Designing a minibinder for a Bacteroides Arm DNA-binding domain

A surface that mixes oily side chains, charged groups and exposed backbone poses a chemical problem: a binder must cover the oily parts without stripping water from polar groups and leaving them unpartnered. The site considered here, on an Arm DNA-binding domain-containing protein from Bacteroides, spreads such a mixture across helices, strands and loops.

The target sequence is: MISSVQCNFANKKELIMNELKVTFYLKKNEERADGTMPILGRIRIGKSMVQFSTKVYTIPSLWDVKSGRAVGKSKPAAATNKELDRISLDIHSACKD

The starting minibinder, 80 residues long, is: SKKEFLEAFNKIIREAIREYKKAKTRKERRRLAKKYARKFGRLLKRALRQGIITEAQFLVYMASGLQVFGNEPPDDVNLD

Modelled complex:
Amino acid sequence: MISSVQCNFANKKELIMNELKVTFYLKKNEERADGTMPILGRIRIGKSMVQFSTKVYTIPSLWDVKSGRAVGKSKPAAATNKELDRISLDIHSACKD
Amino acid sequence: SKKEFLEAFNKIIREAIREYKKAKTRKERRRLAKKYARKFGRLLKRALRQGIITEAQFLVYMASGLQVFGNEPPDDVNLD
Repeated sequence: MISSVQCNFANKKELIMNELKVTFYLKKNEERADGTMPILGRIRIGKSMVQFSTKVYTIPSLWDVKSGRAVGKSKPAAATNKELDRISLDIHSACKD
Repeated sequence: SKKEFLEAFNKIIREAIREYKKAKTRKERRRLAKKYARKFGRLLKRALRQGIITEAQFLVYMASGLQVFGNEPPDDVNLD
């Protein structure tokens, strides 16, 4: 039994509750004409893994692979990170319902 | 209704657990993982269309349901 954050949308007796993790990364080979690339999200609970489109795009030079976030203090980087934080918060909140 | 959705979701979970316990081989468990990913997908897509769940909830329910097959998950699940 995992003692960290648990998803409560299903009967606890029916599932092993595991910590939920959300990560973001750039989709390879999907650069748009304006030089931006789509950001994908990945949800992991235990060994399960689900990939989804965030509908957010960023310039590759702004993207930090290790953090899974845009870097720098520019308005585009801040806007990107704000949206990714919102998505992550929504997903984590869904675990509690 | 959300109550009916949760009951249907939990029923699929119980069924998946029963089938997973009966599986004897890795190939059989992987086949079951694909079968139940499709069953979860149909229910979750219906609930999303009906406004019973959000997109975030869709993702969490899918990932949580696939935990049944944690040692032999299906190949990449793409929900786009």

Every structure and outcome here reflects a computational prediction of the interface, with no laboratory measurement behind it. Target residues are always identified as such, and all others belong to the binder.

At the start, the binder's third helix makes most of the contacts. A56, L59, V60 and A63 lie against a largely nonpolar patch that includes target I43, I45, F52 and I91. The first helix meets target F9, E14 and L15, while the terminal loop forms hydrogen bonds with target K47 and Q51. Each step alters the best design so far, called the parent sequence, and is compared with it.

Do Y61→F, Q67→H and D80→N together make this a weaker binder of the target? Yes, it is predicted to be far weaker, and the parent sequence stays. In the third helix, Y61 originally rests on target F9, while Q67 hydrogen-bonds to target N18 and touches target I45. D80, at the chain's end, has no lasting partner. The variant cannot be placed reliably on the target, so there are no new contacts to explain the loss.

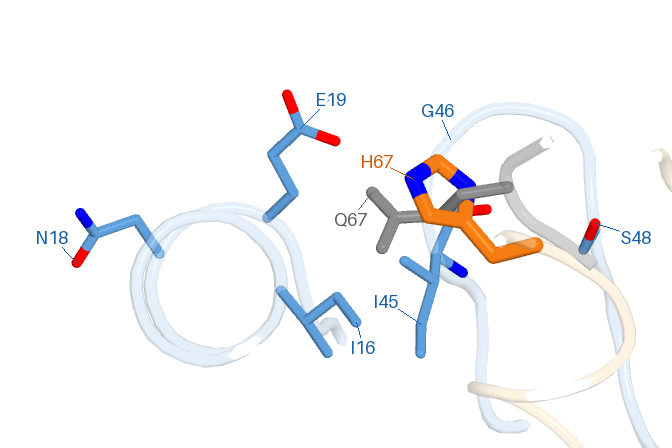
Q67→H is shown with the old side chain in gray, the new one in orange, and target residues including N18, E19 and I45 in blue. Here and below, any dashes link polar atoms that lie close in one sampled model; some don't hold up in repeat predictions, and the text doesn't count them.

Could you tell me whether R14→K, A56→Y and A63→R improve affinity? No, predicted affinity is about steady, and the set is not kept. In the first helix, position 14 trades target E14 for target A10. In the third, Y56 leaves target D90 and reaches target F52 and I87, while R63 keeps target V50 but loses target I45 and a backbone hydrogen bond to target S48. The binder shifts, and gains and losses may roughly cancel.

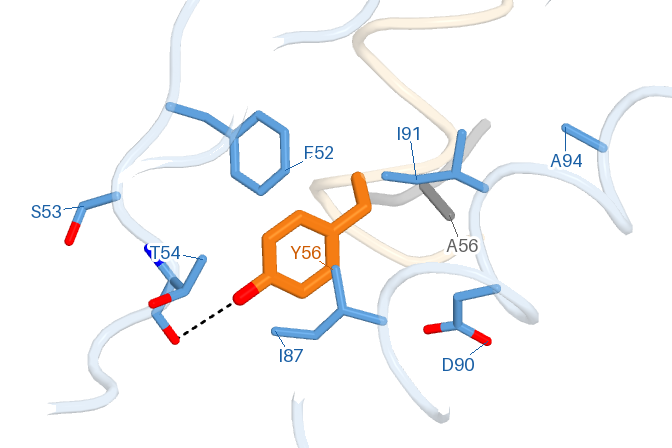
A56→Y is shown with target F52, I87, D90 and I91.

Does the S64→I variant bind more tightly than the parent sequence? No, modelled binding is much weaker, so serine stays. S64 sits in the third helix against target F9. An oily isoleucine might seem a good neighbor for that ring, yet no dependable arrangement of the complex emerges. Its branched shape may fit poorly, though no contacts are available to confirm this.

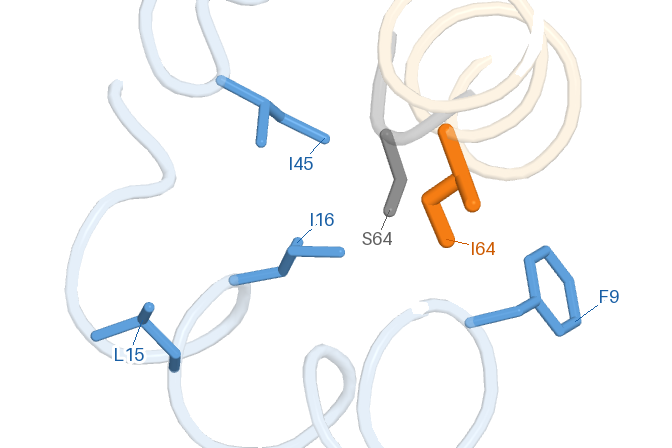
S64→I is shown with target F9, L15, I16 and I45.

How do Q57→A, Q67→F and L79→R change binding? They erode predicted binding severely and are dropped. Q57 in the third helix had leaned on target A94, and L79 in the loop had no regular contact. Phenylalanine cannot reproduce the hydrogen bond from Q67 to target N18, but with three substitutions and no trustworthy placement, the cause remains open.

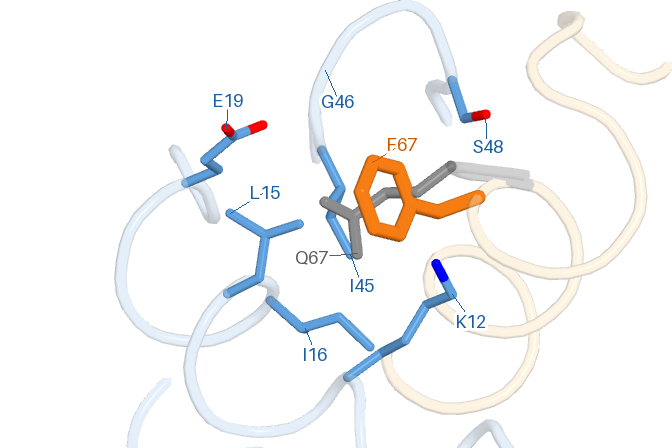
Q67→F is shown with target L15, I16, E19 and I45.

Would I17→P, L66→F and Q67→M count as affinity-maturing? No, they erode computed affinity, and the parent sequence stands. Proline, which tends to disrupt helices, loses the first-helix contact between I17 and target E14. F66, like the leucine before it, only grazes the target. M67 lies against target L15, giving up target I45 and the hydrogen bond to target N18. The binder also moves, taking V60 and S64 off target F9, so several losses could contribute.

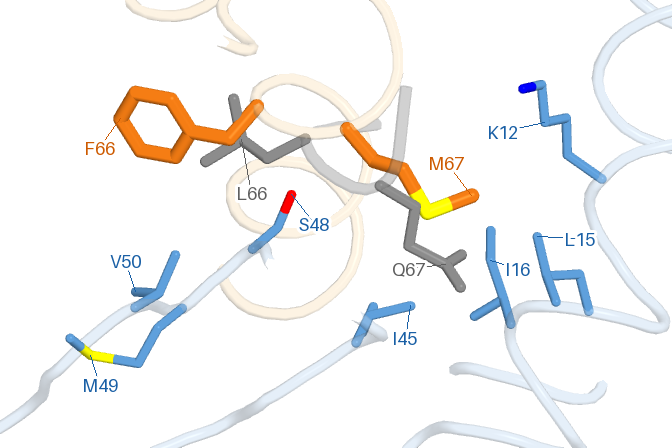
Q67→M and L66→F are shown with target L15, I45, S48 and V50.

Is the variant with S64→K, D75→Y and L79→T a stronger or weaker binder? Stronger, by prediction, and it becomes the parent sequence. K64 keeps the contact with target F9 and adds a hydrogen bond to the backbone of target C95. In the loop, where D75 had no stable partner, Y75 rests on target V50 and pairs its backbone with target M49 and Q51. Position 79 remains unengaged. The binder shifts, and both the lysine's reach and the new pairing along the target strand plausibly help, though this step cannot separate them.

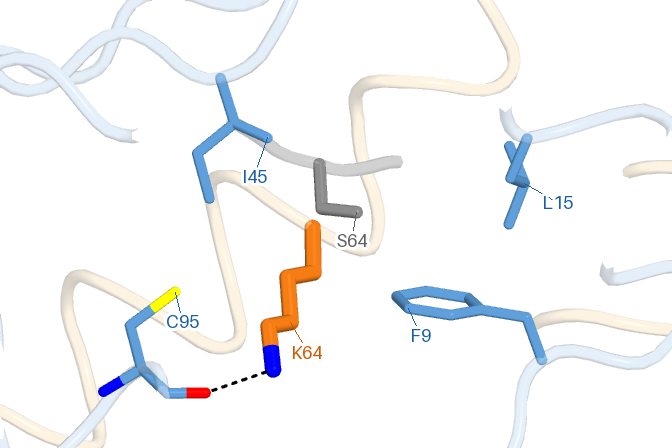
S64→K is shown with target F9, L15, I45 and C95.

Do I17→T, L59→Y, N71→L and N78→H weaken the binder? No, expected binding is essentially unchanged, and none is carried forward. In the third helix, Y59 covers target I43 and F52 as leucine did, while position 17 had little contact to lose. In the loop, L71 forfeits a hydrogen bond to target K47, and H78 leaves target F52 and S53. New contacts in the shifted complex, including those of A63 and V77 with target V50, may compensate.

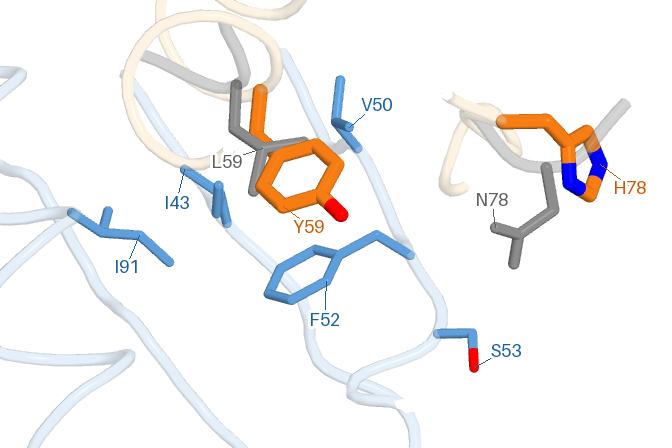
L59→Y and N78→H are shown with target I43, F52 and S53.

Can you say whether N71→T improves affinity? No, modelled affinity holds about steady, and the parent sequence keeps asparagine. This loop residue exchanges its hydrogen bond to target K47 for simple packing against the same lysine, apparently an even trade.

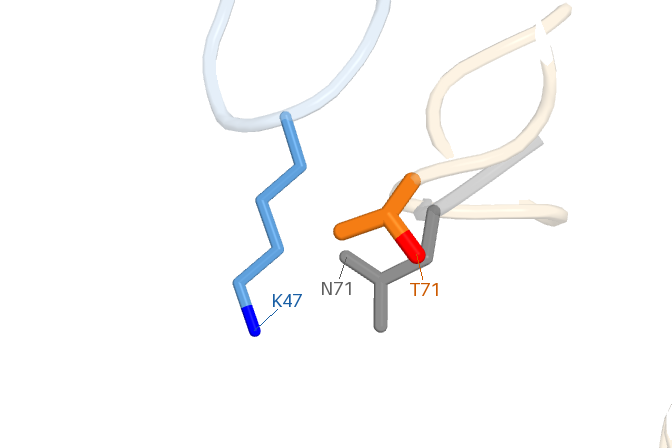
N71→T is shown with target K47.

Does the variant carrying F9→Y, I13→V, Q67→Y and N71→T bind more tightly? Yes, it is predicted to, and all four substitutions are kept. Neither Y9 nor V13 in the first helix holds a contact. Y67 stays against target I45 but moves its hydrogen bond from target N18 to target E19, combining a broad ring with a polar tip. T71 now hydrogen-bonds to the backbones of target K47 and M49, and the repositioned K64 lies against target I16 and C95. Since N71→T alone was neutral, the gain seems to require at least one of its companions.

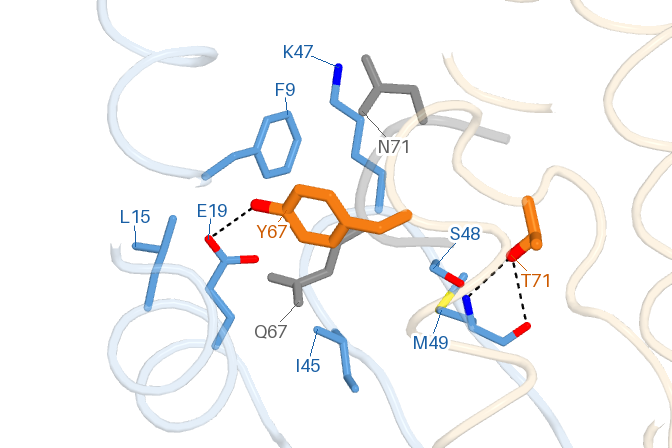
Q67→Y and N71→T are shown with target E19, I45, K47 and M49.

What does A56→S do to binding? It erodes predicted binding, so alanine stays. Serine touches the same target residues, D90 and I91, while farther along the helix Y67 loses its packing against target E19. A hydroxyl may be costly beside the oily isoleucine, and serine favors helices less than alanine does, but the local contacts do not settle the reason.

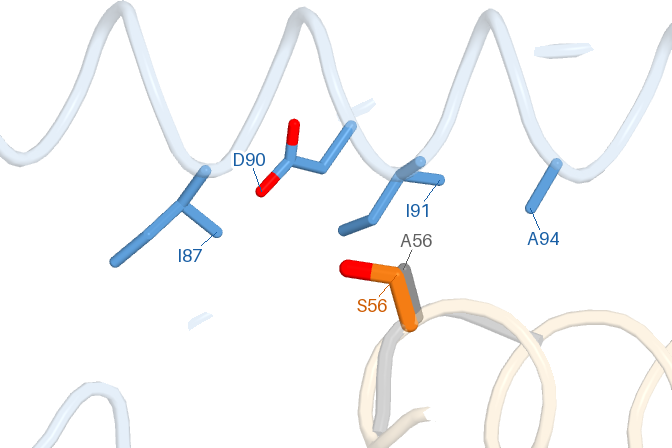
A56→S is shown with target I87, D90, I91 and A94.

Would L66→P, G70→E and T71→P be considered an affinity-maturing set? No, computed affinity falls sharply, and the set is discarded. E70 makes fuller contact with target K47 than glycine did, but P71 loses the hydrogen bonds to target K47 and M49. P66 loses only a glancing touch on target S48. Proline has no backbone NH to donate, so it could both disturb the third helix at 66 and undo the loop's pairing at 71.

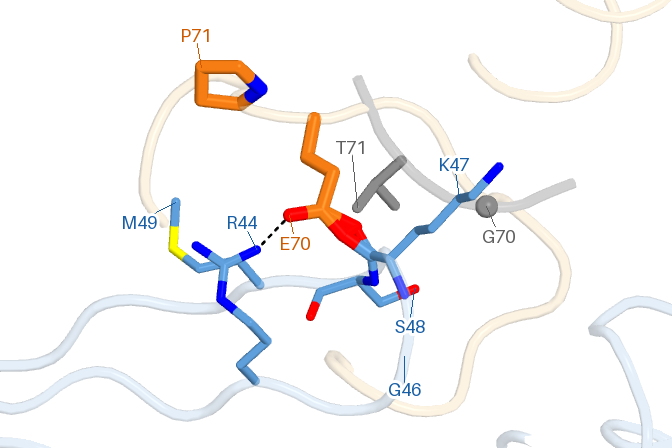
T71→P and G70→E are shown with target K47, S48 and M49, with the old binder laid onto the new pose.

Is the variant with A56→I, Q57→M and T71→N stronger or weaker than the parent sequence? Much weaker in the prediction, and it is set aside. The larger I56 adds a contact with target I87, but M57 only brushes target A94 and N71 loses threonine's bonds to the target backbone. As the binder shifts, Y67 also loses its hydrogen bond to target E19. Extra bulk at 56 may displace the helix, although no substitution is isolated here.

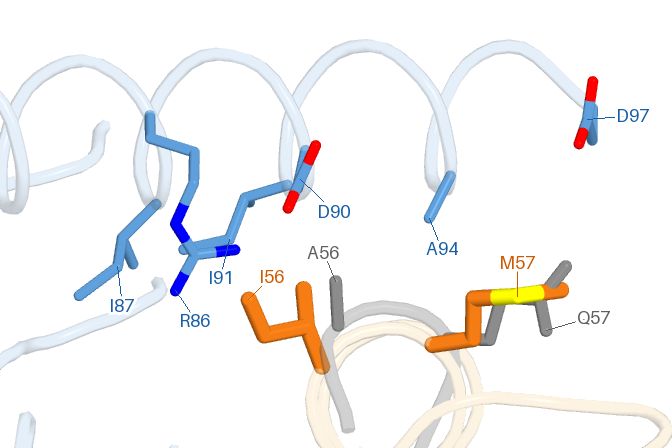
A56→I and Q57→M are shown with target I87, D90, I91 and A94.

Does K64→V make this a weaker binder? Yes, far weaker as modelled, and lysine stays. Valine still meets target I16 but loses both the packing and the hydrogen bond at target C95, and Y67 comes away from target E19. A short, nonpolar side chain apparently cannot replace lysine's long stem and hydrogen-bonding tip.

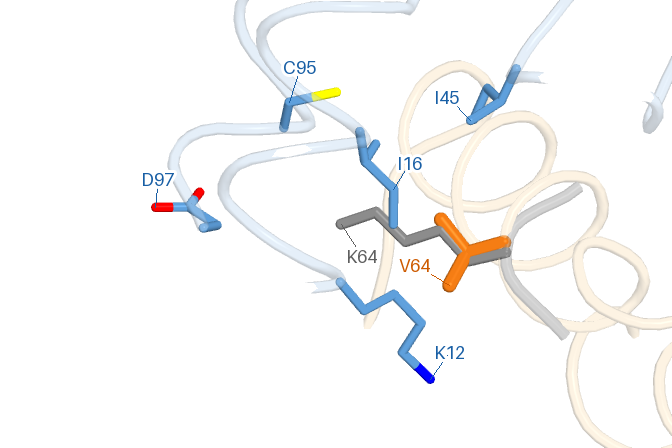
K64→V is shown with target I16, I45, C95 and D97.

Could you tell me whether K64→A improves affinity? No, predicted affinity drops steeply, leaving the parent sequence in place. Alanine merely skims target I16 and I45 and makes no bond to target C95. Because alanine suits helices well, this loss points to the missing lysine contacts, and suggests that branching alone does not explain the valine result.

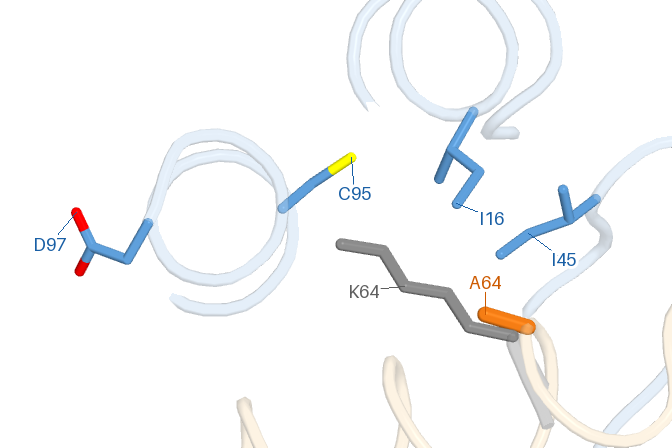
K64→A is shown with target I16, I45, C95 and D97.

Does the T79→F variant bind the target more tightly? Yes, computed binding is tighter, and this becomes the parent sequence. Threonine near the loop's end had no lasting contact, whereas phenylalanine settles against target F52. E55 also gains a salt bridge to target K55, and P74 and V77 gain packing with target Q51 and V50, respectively. Bringing the two aromatic rings together plausibly anchors the loop along the strand.

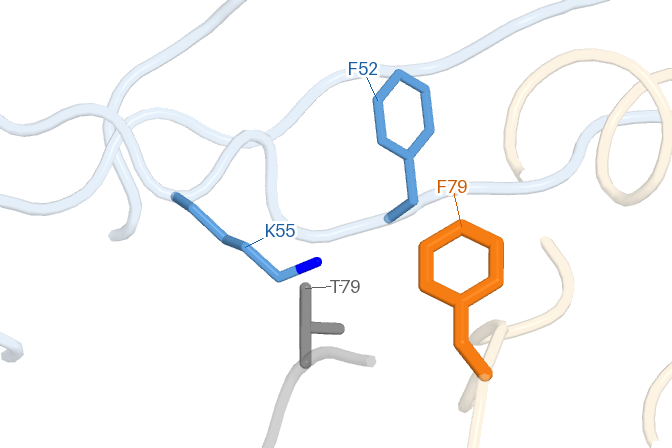
T79→F is shown with target F52 and K55, with the old binder laid onto the new pose.

How do L66→Y, Y67→T and Y75→F affect binding? They greatly erode predicted binding and are not kept. Position 66 still only grazes target S48. T67 retains target I45 but no longer reaches target E19, and F75 loses target V50 along with the backbone pairing to target M49 and Q51. Either lost tyrosine could matter. The hydrogen bonds at 75 came from its backbone, so the missing hydroxyl does not directly explain their loss.

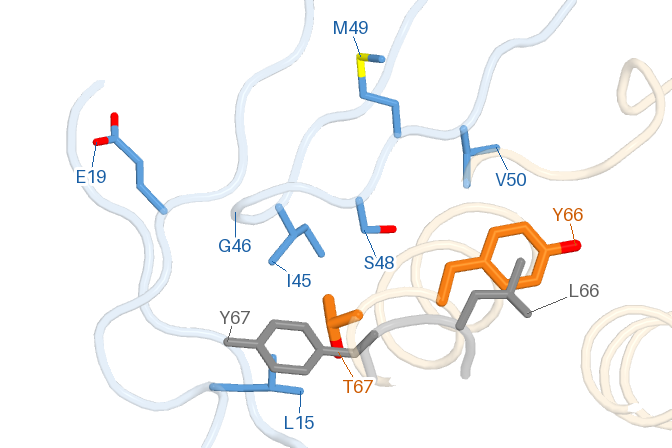
Y67→T and L66→Y are shown with target E19, I45, S48 and V50.

Would I17→L, K64→I and Y67→Q mature affinity? No, expected affinity is far lower, and the parent sequence stays. L17 just brushes target E14. I64 lies against target C7 and F9, abandoning lysine's contacts with target I16 and C95 and the salt bridge it now makes to target D97. Q67 trades target E19 for hydrogen bonds to target N18 and K47, and the shift separates E55 from target K55. Losing lysine is a likely contributor, given the single substitutions at 64.

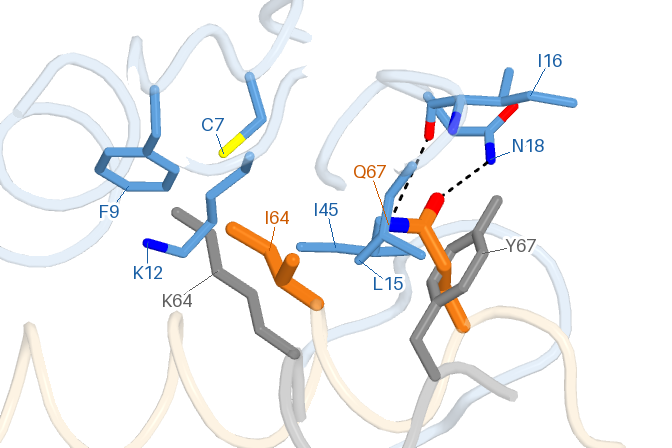
Y67→Q and K64→I are shown with target C7, F9, I16, N18 and I45.

The best design overall is the one formed at the T79→F step. Relative to the start it carries F9→Y, I13→V, S64→K, Q67→Y, N71→T, D75→Y and L79→F. It is predicted to bind far better, with a confidently modelled interface.

Its sequence is: SKKEFLEAYNKIVREAIREYKKAKTRKERRRLAKKYARKFGRLLKRALRQGIITEAQFLVYMAKGLYVFGTEPPYDVNFD

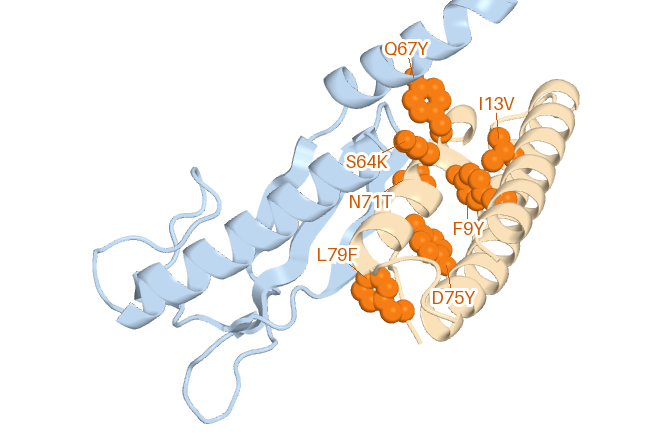
The final complex is shown with the target in pale blue, the binder in pale orange, and side chains that differ from the start as orange spheres.

What, then, does this target want from a binder? The predictions favor a helix that covers the nonpolar patch, with small residues at 56 and 63 and hydrophobic ones at 59, 60 and 62. Alanine is preferred to serine at 56, although larger residues at 56 and 63 are tolerated in one combination. The clearest preference is for lysine at 64, long enough to lie against target I16 and bond with target C95 and D97. Tyrosine at 67 spans target I45 and E19, though its support comes only from combined substitutions.

The predictions also favor a loop that pairs its backbone with target K47, M49 and Q51 through T71, Y75 and V77, then places phenylalanine at 79 against target F52. They argue against alanine, valine or isoleucine at 64 and, less directly, against prolines at 66 and 71 or combinations that pull Y67 off target E19 or break the loop's backbone pairing.